Biochemist: What surface of the target does the binder cover, and what sequences do we start from?

Structural biologist: It covers a short, largely hydrophobic helix, with neighbouring loops and strands, on the Obg domain of the GTPase Obg from Herpetosiphon aurantiacus. The binder is a 63-residue helical minibinder. Every structure here, and every gain, loss or tie, is computed rather than measured.

Biochemist: The target sequence is SDFIDRALITVKAGDGGDGMATFRREKYVPRGGPDGGDGGRGGSVYLEVSPHLNTLLPFRFETHFEADKGLNAGRQRKRGRTGEDTFIRVPPGTIVSAEIEGEVQTVDLLFPGQKLLVARGGKGGLGNTHFATASNQVPRIAELGQPGEERELQLELKVI

The starting binder is SEEEAIERIARRVDELQREFGLTREEILEVVNFLVVNRIGVRPPEELAELKERVLARLEELQR

Each round makes substitutions in the reference, meaning the best binder so far. Is it correct to say that Glu29 to Ile with Val30 to Met outperforms the starting design?

Structural biologist: Correct; the pair is predicted to bind better and becomes the reference. Both sit in the binder's second helix. Ile29 keeps the glutamate's contacts with the target's Thr55 and Leu57 and adds Pro58, while Met30, like the valine, rests against Pro58 and Phe61. Nonpolar side chains plausibly suit this greasy patch, though the credit cannot be divided.

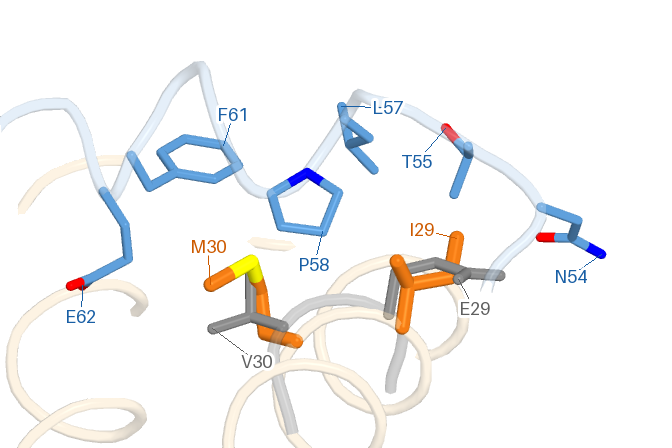
Glu29 to Ile and Val30 to Met near the target's Leu57, Pro58 and Phe61, with old side chains gray, new ones orange and target residues blue. Throughout, dashed lines are the polar contacts of just the one model drawn; the description keeps to bonds found in a majority of the models.

Biochemist: Could Arg12 to Val with Phe20 to Trp weaken the interaction?

Structural biologist: Yes, the prediction is much weaker binding. In the first helix, Arg12 forms a salt bridge with the target's Glu62 and a hydrogen bond to the backbone of Phe61. Valine can make neither and only grazes Glu62. Trp20 still meets Phe61, although its bulk may contribute to the loss.

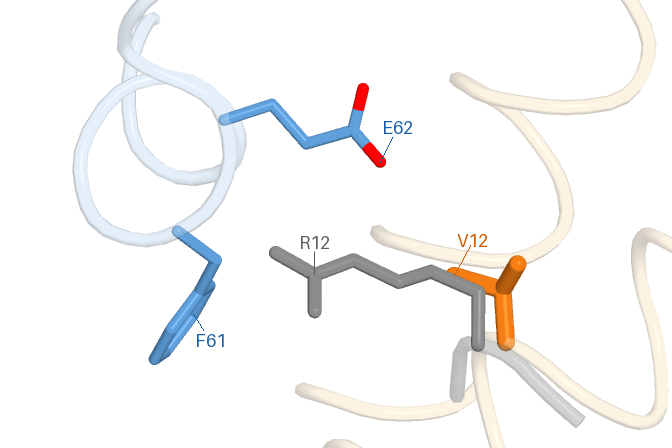
Arg12 to Val beside the target's Phe61 and Glu62.

Biochemist: What does Leu34 to Phe do to the strength of the complex?

Structural biologist: Nothing notable is predicted, so the reference stands. Either side chain lies against the target's Glu62 from the second helix. The binder's Arg38 loses its salt bridge to Glu62, and Arg12 its bond to the Phe61 backbone, at no evident net cost.

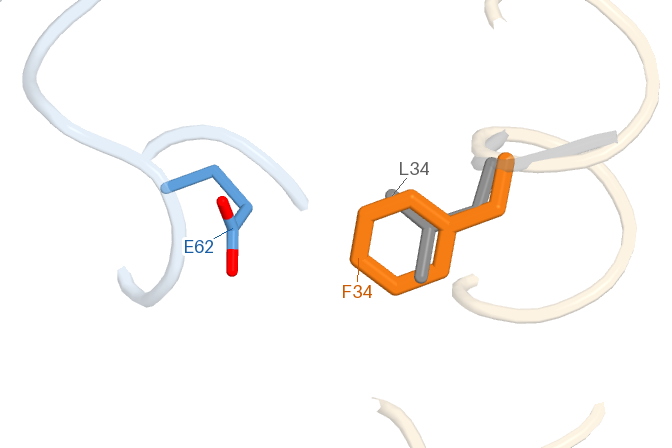
Leu34 to Phe beside the target's Glu62.

Biochemist: With Arg12 to Asp and Phe20 to Ser, is binding tightened or loosened?

Structural biologist: Greatly loosened, by the look of the models. Asp12 makes no lasting contact and puts a negative charge where arginine paired with the target's Glu62. Ser20 hardly reaches the target's Phe61, which the phenylalanine covered. Either change could be responsible.

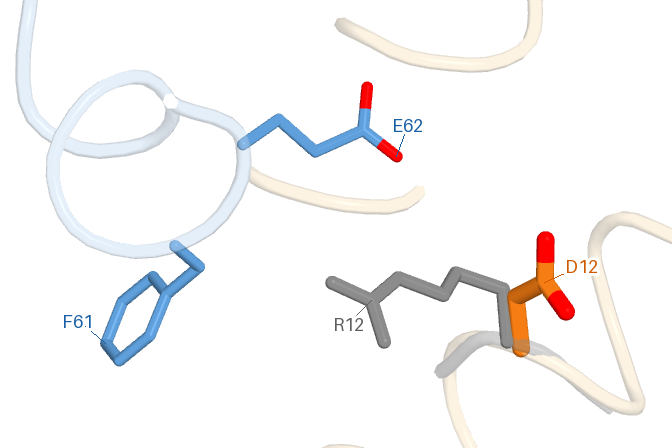
Arg12 to Asp near the target's Phe61 and Glu62.

Biochemist: What happens to binding when the binder carries Arg12 to Lys and Leu16 to Trp?

Structural biologist: It is expected to deteriorate sharply. Lys12 keeps the charge but makes none of arginine's bonds. Nearby in the first helix, Trp16 extends leucine's contact with the target's Phe61 onto Glu62, while the binder's Phe33 and Leu34 lose touch with Glu62. The large ring may be crowding its neighbours.

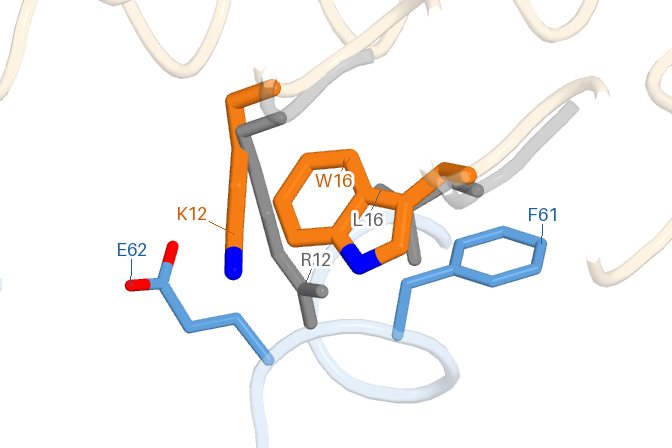
Leu16 to Trp and Arg12 to Lys beside the target's Phe61 and Glu62.

Biochemist: Is it correct that Ile29 to Glu with Asn32 to Gln outperforms the reference?

Structural biologist: Incorrect; it underperforms in the prediction. Gln32, in the second helix, preserves asparagine's hydrogen bond to the backbone of the target's His52. Glu29 gives up the contact with Pro58, which makes it the likelier cause, although it is not tested alone.

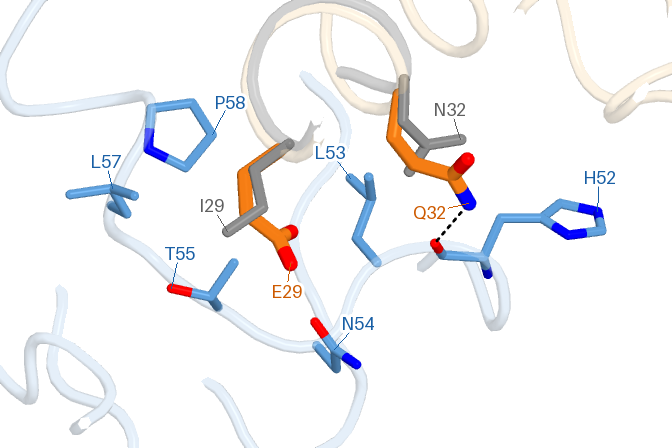
Ile29 to Glu and Asn32 to Gln near the target's His52, Thr55, Leu57 and Pro58.

Biochemist: Could Leu16 to Lys with Leu34 to Tyr weaken the interaction?

Structural biologist: Unlikely; the pair is predicted to strengthen it and becomes the reference. Where Leu16 simply leaned on the target's Phe61, lysine hydrogen-bonds to that residue's backbone and forms a salt bridge with Glu62. Tyr34 keeps leucine's packing against Glu62 and adds a hydrogen bond, which phenylalanine could not offer. Some contacts from the binder's Arg12, Phe33 and Arg38 lapse, but the new polar partners seem to suit this acidic spot.

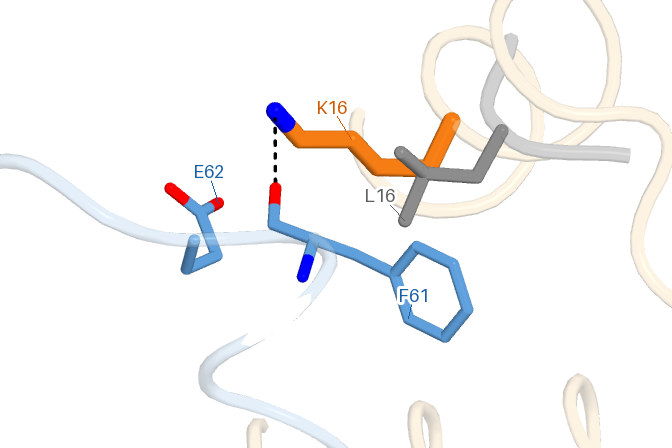
Leu16 to Lys beside the target's Phe61 and Glu62.

Biochemist: What do Leu22 to Ile and Glu26 to Trp do to the strength of the complex?

Structural biologist: They weaken it greatly in the models. Ile22, in the loop between the first two helices, still touches the target's Phe61. Position 26, early in the second helix, trades glutamate's contact with Phe61 for tryptophan's with Leu57. That shift hardly explains so large a drop.

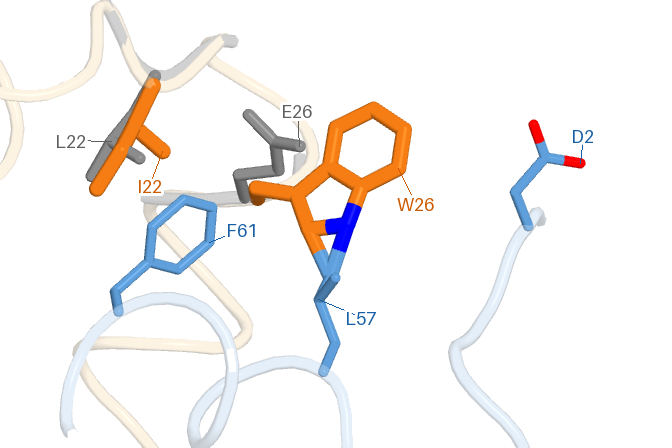
Glu26 to Trp and Leu22 to Ile near the target's Leu57 and Phe61.

Biochemist: With Phe33 to Leu and Arg38 to His, is binding tightened or loosened?

Structural biologist: Much loosened, going by the prediction. From the second helix, Phe33 reaches into a hydrophobic cluster of the target's Leu53, Pro58, Phe59 and Phe65. Leucine retains Leu53 and Pro58 but misses both aromatic rings. Arg38 only brushes Glu62 and His38 makes no stable contact, so I suspect the smaller side chain at 33.

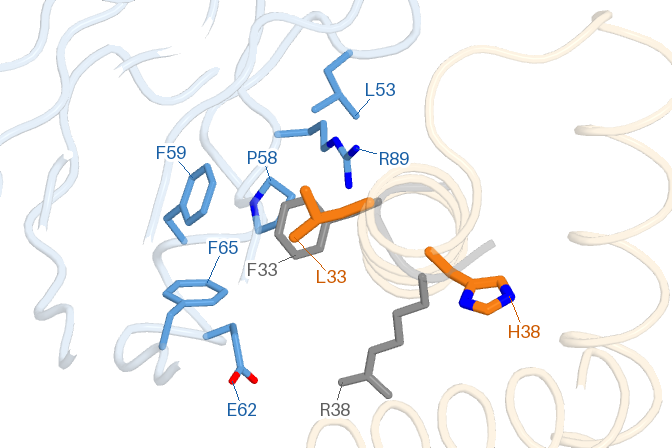
Phe33 to Leu and Arg38 to His near the target's Pro58, Phe59, Glu62 and Phe65.

Biochemist: What happens to binding with the binder's Gln62 changed to Met?

Structural biologist: It is expected to stay level, and the reference is unchanged. This position is at the end of the third helix, where neither side chain has any regular contact with the target.

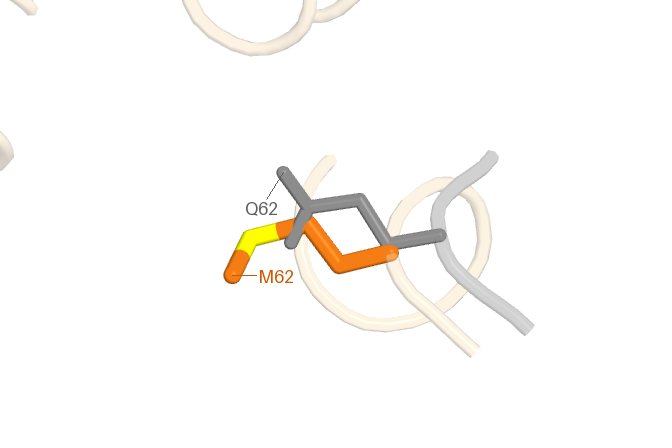
Gln62 to Met in the binder, with no target residue close enough to draw.

Biochemist: Is it correct that Ile29 to Trp with Asn37 to Ala outperforms the reference?

Structural biologist: Incorrect; its computed binding is weaker. Trp29 lies on the target's Asn54 and Thr55 instead of Leu57 and Pro58, so it may be too large for isoleucine's niche. Late in the second helix, Ala37 keeps a main-chain hydrogen bond to the target's Arg89 but loses asparagine's packing and its bond to the Arg89 backbone. Both losses could matter.

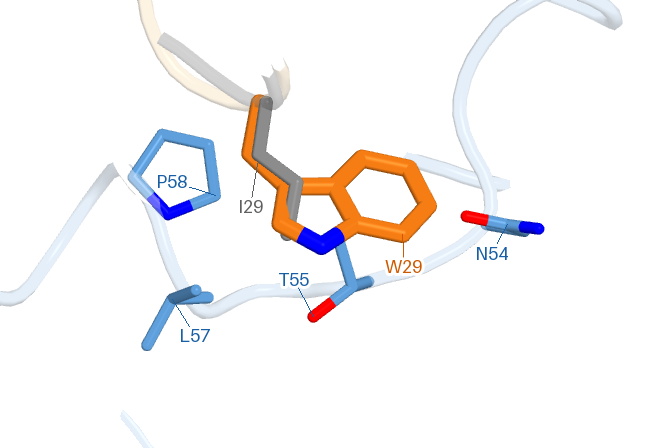
Ile29 to Trp near the target's Asn54, Thr55, Leu57 and Pro58.

Biochemist: Could Arg12 to Leu weaken the interaction?

Structural biologist: Yes, the models say it likely does. The salt bridge to the target's Glu62 disappears, leucine finds no replacement, and the binder's Lys16 and Tyr34 stop packing against that glutamate. As a lone substitution, this shows arginine contributing even with Lys16 present, perhaps by helping organize the group.

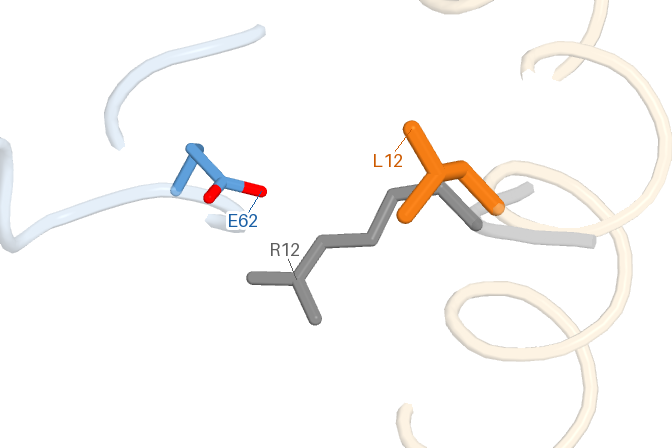
Arg12 to Leu near the target's Glu62.

Biochemist: What do Lys16 to Leu and Met30 to Ala do to the strength of the complex?

Structural biologist: The predicted complex is far weaker. Leu16 rests on the target's Phe61 but cannot make lysine's hydrogen bond or its salt bridge to Glu62. Ala30 is too short to reach Pro58 and Phe61. Polar and hydrophobic contacts go together, so neither takes sole blame.

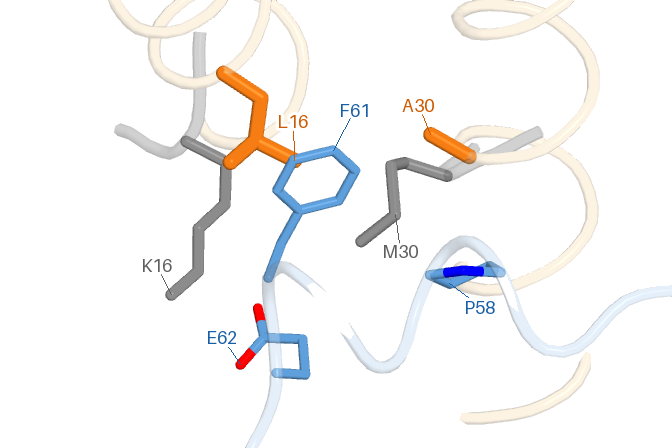
Lys16 to Leu and Met30 to Ala near the target's Pro58, Phe61 and Glu62.

Biochemist: With Val41 to Asp, is binding tightened or loosened?

Structural biologist: Tightened, by the look of the prediction, and this becomes the reference. In the loop after the second helix, valine scarcely meets the target's His52. Aspartate settles against it and hydrogen-bonds to Ser50. A small hydrogen-bond acceptor apparently fits this polar rim, even though the binder's Phe33 loses contact with Leu53.

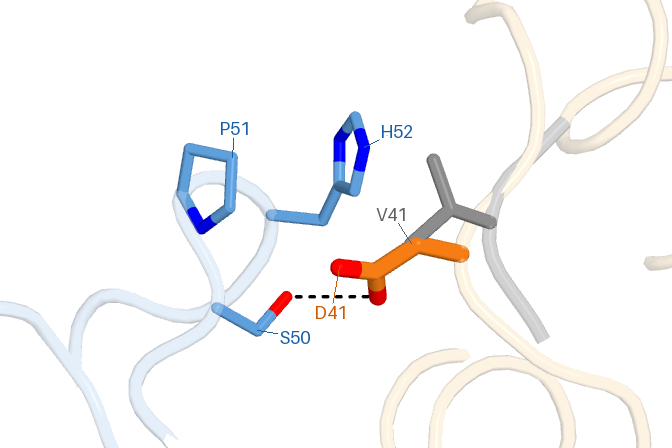
Val41 to Asp beside the target's Ser50, Pro51 and His52.

Biochemist: What happens to binding when the binder carries Asn37 to Phe?

Structural biologist: It probably stays level, according to the models, so Asn37 remains. The ring spreads over the target's Phe65, Thr86, Phe87 and Ile88, and the main-chain bond to Arg89 survives, but asparagine's other contacts with Arg89 go. New packing seems to offset what is lost.

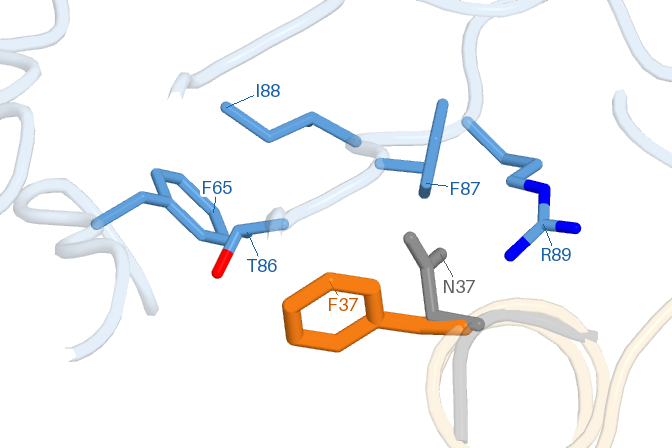
Asn37 to Phe near the target's Phe65, Phe87, Ile88 and Arg89.

Biochemist: Is it correct that Phe33 to Leu with Arg42 to Gly outperforms the reference?

Structural biologist: Incorrect; it is predicted to fall far short. Leu33 again misses the target's Phe59 and Phe65. In the binder's loop, Gly42 loses the main-chain hydrogen bond Arg42 makes to the target's His52, and neighbouring Asp41 lets go of Ser50 and His52. Glycine's flexibility may unsettle the loop, adding to the lost aromatic packing.

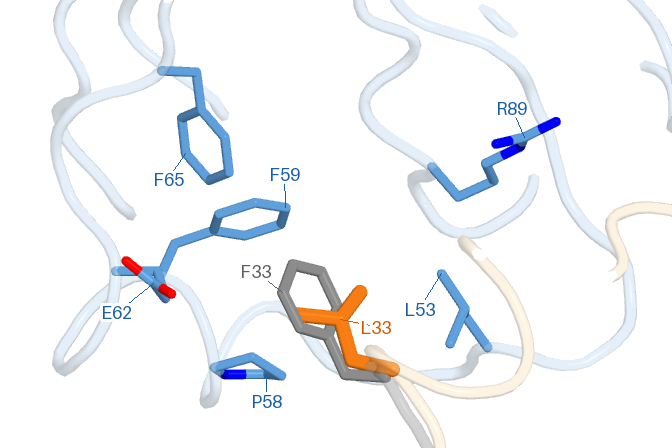
Phe33 to Leu near the target's Leu53, Pro58, Phe59 and Phe65.

Biochemist: Could Arg38 to Met weaken the interaction?

Structural biologist: Unlikely; predicted binding stays similar, and the reference is kept. Arg38 is only marginally in touch with the target's Glu62, and methionine makes no persistent contact. That tolerance supports suspecting Phe33 to Leu in the round where it accompanied Arg38 to His.

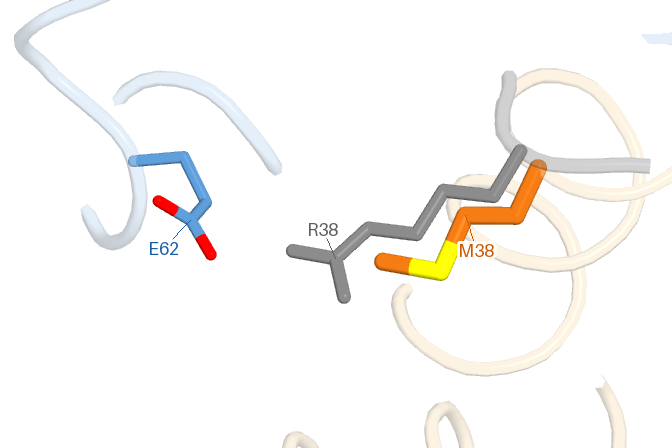
Arg38 to Met near the target's Glu62.

Biochemist: What do Arg12 to Trp and Met30 to Ala do to the strength of the complex?

Structural biologist: They weaken it severely in the prediction. Trp12 lies against the target's Glu62 but cannot form arginine's salt bridge, and Ala30 again leaves Pro58 and Phe61 without methionine's cover. The binder's Lys16 also loses its bond to the Phe61 backbone. Arg38 picks up a salt bridge to Glu62, evidently without making up the difference.

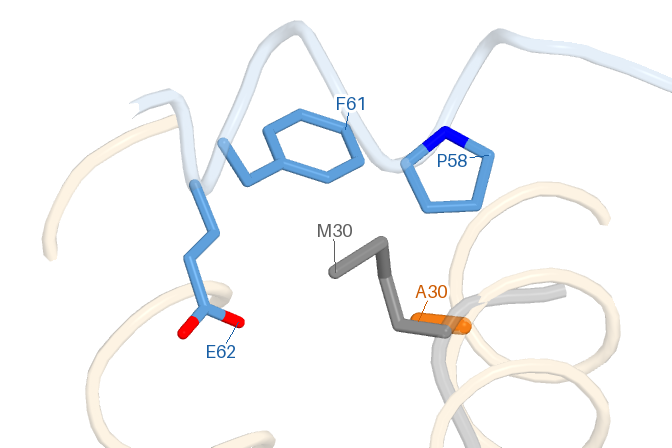
Met30 to Ala near the target's Pro58, Phe61 and Glu62.

Biochemist: Which design comes out best overall?

Structural biologist: The one carrying Leu16 to Lys, Glu29 to Ile, Val30 to Met, Leu34 to Tyr and Val41 to Asp. It is predicted to bind far better than the start, with a confidently modelled interface.

Its sequence is SEEEAIERIARRVDEKQREFGLTREEILIMVNFYVVNRIGDRPPEELAELKERVLARLEELQR

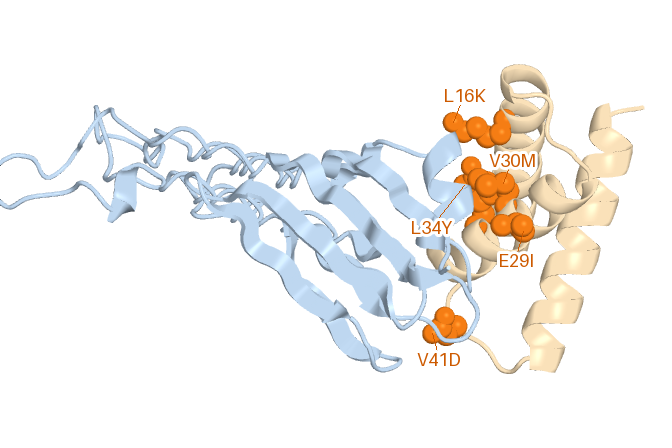
The whole final complex, with the target pale blue, the binder pale orange and side chains that differ from the start as orange spheres.

Biochemist: So what does this target want from a binder?

Structural biologist: The predictions favor a well-fitted hydrophobic centre with polar partners on either side. In the binder, that means Ile29 and Met30 over the target's Leu57, Pro58 and Phe61, an aromatic Phe33 reaching Phe59 and Phe65, and Phe20 and Leu22 flanking Phe61. Around the target's Glu62, they favor positive charge from Arg12 and Lys16 and a hydrogen-bond donor in Tyr34. On the other side, the binder's Asp41 engages the target's Ser50, while Asn32 and the main chain of Arg42 bond to His52. Binder position 37 accepts either asparagine or phenylalanine, and positions 38 and 62 tolerate methionine.

The models argue against replacing Arg12, shrinking the side chains at 30 or 33, putting glycine at 42, or introducing tryptophan at the interface positions tried. Apart from Arg12, those warnings rest on paired substitutions, so each is less certain on its own.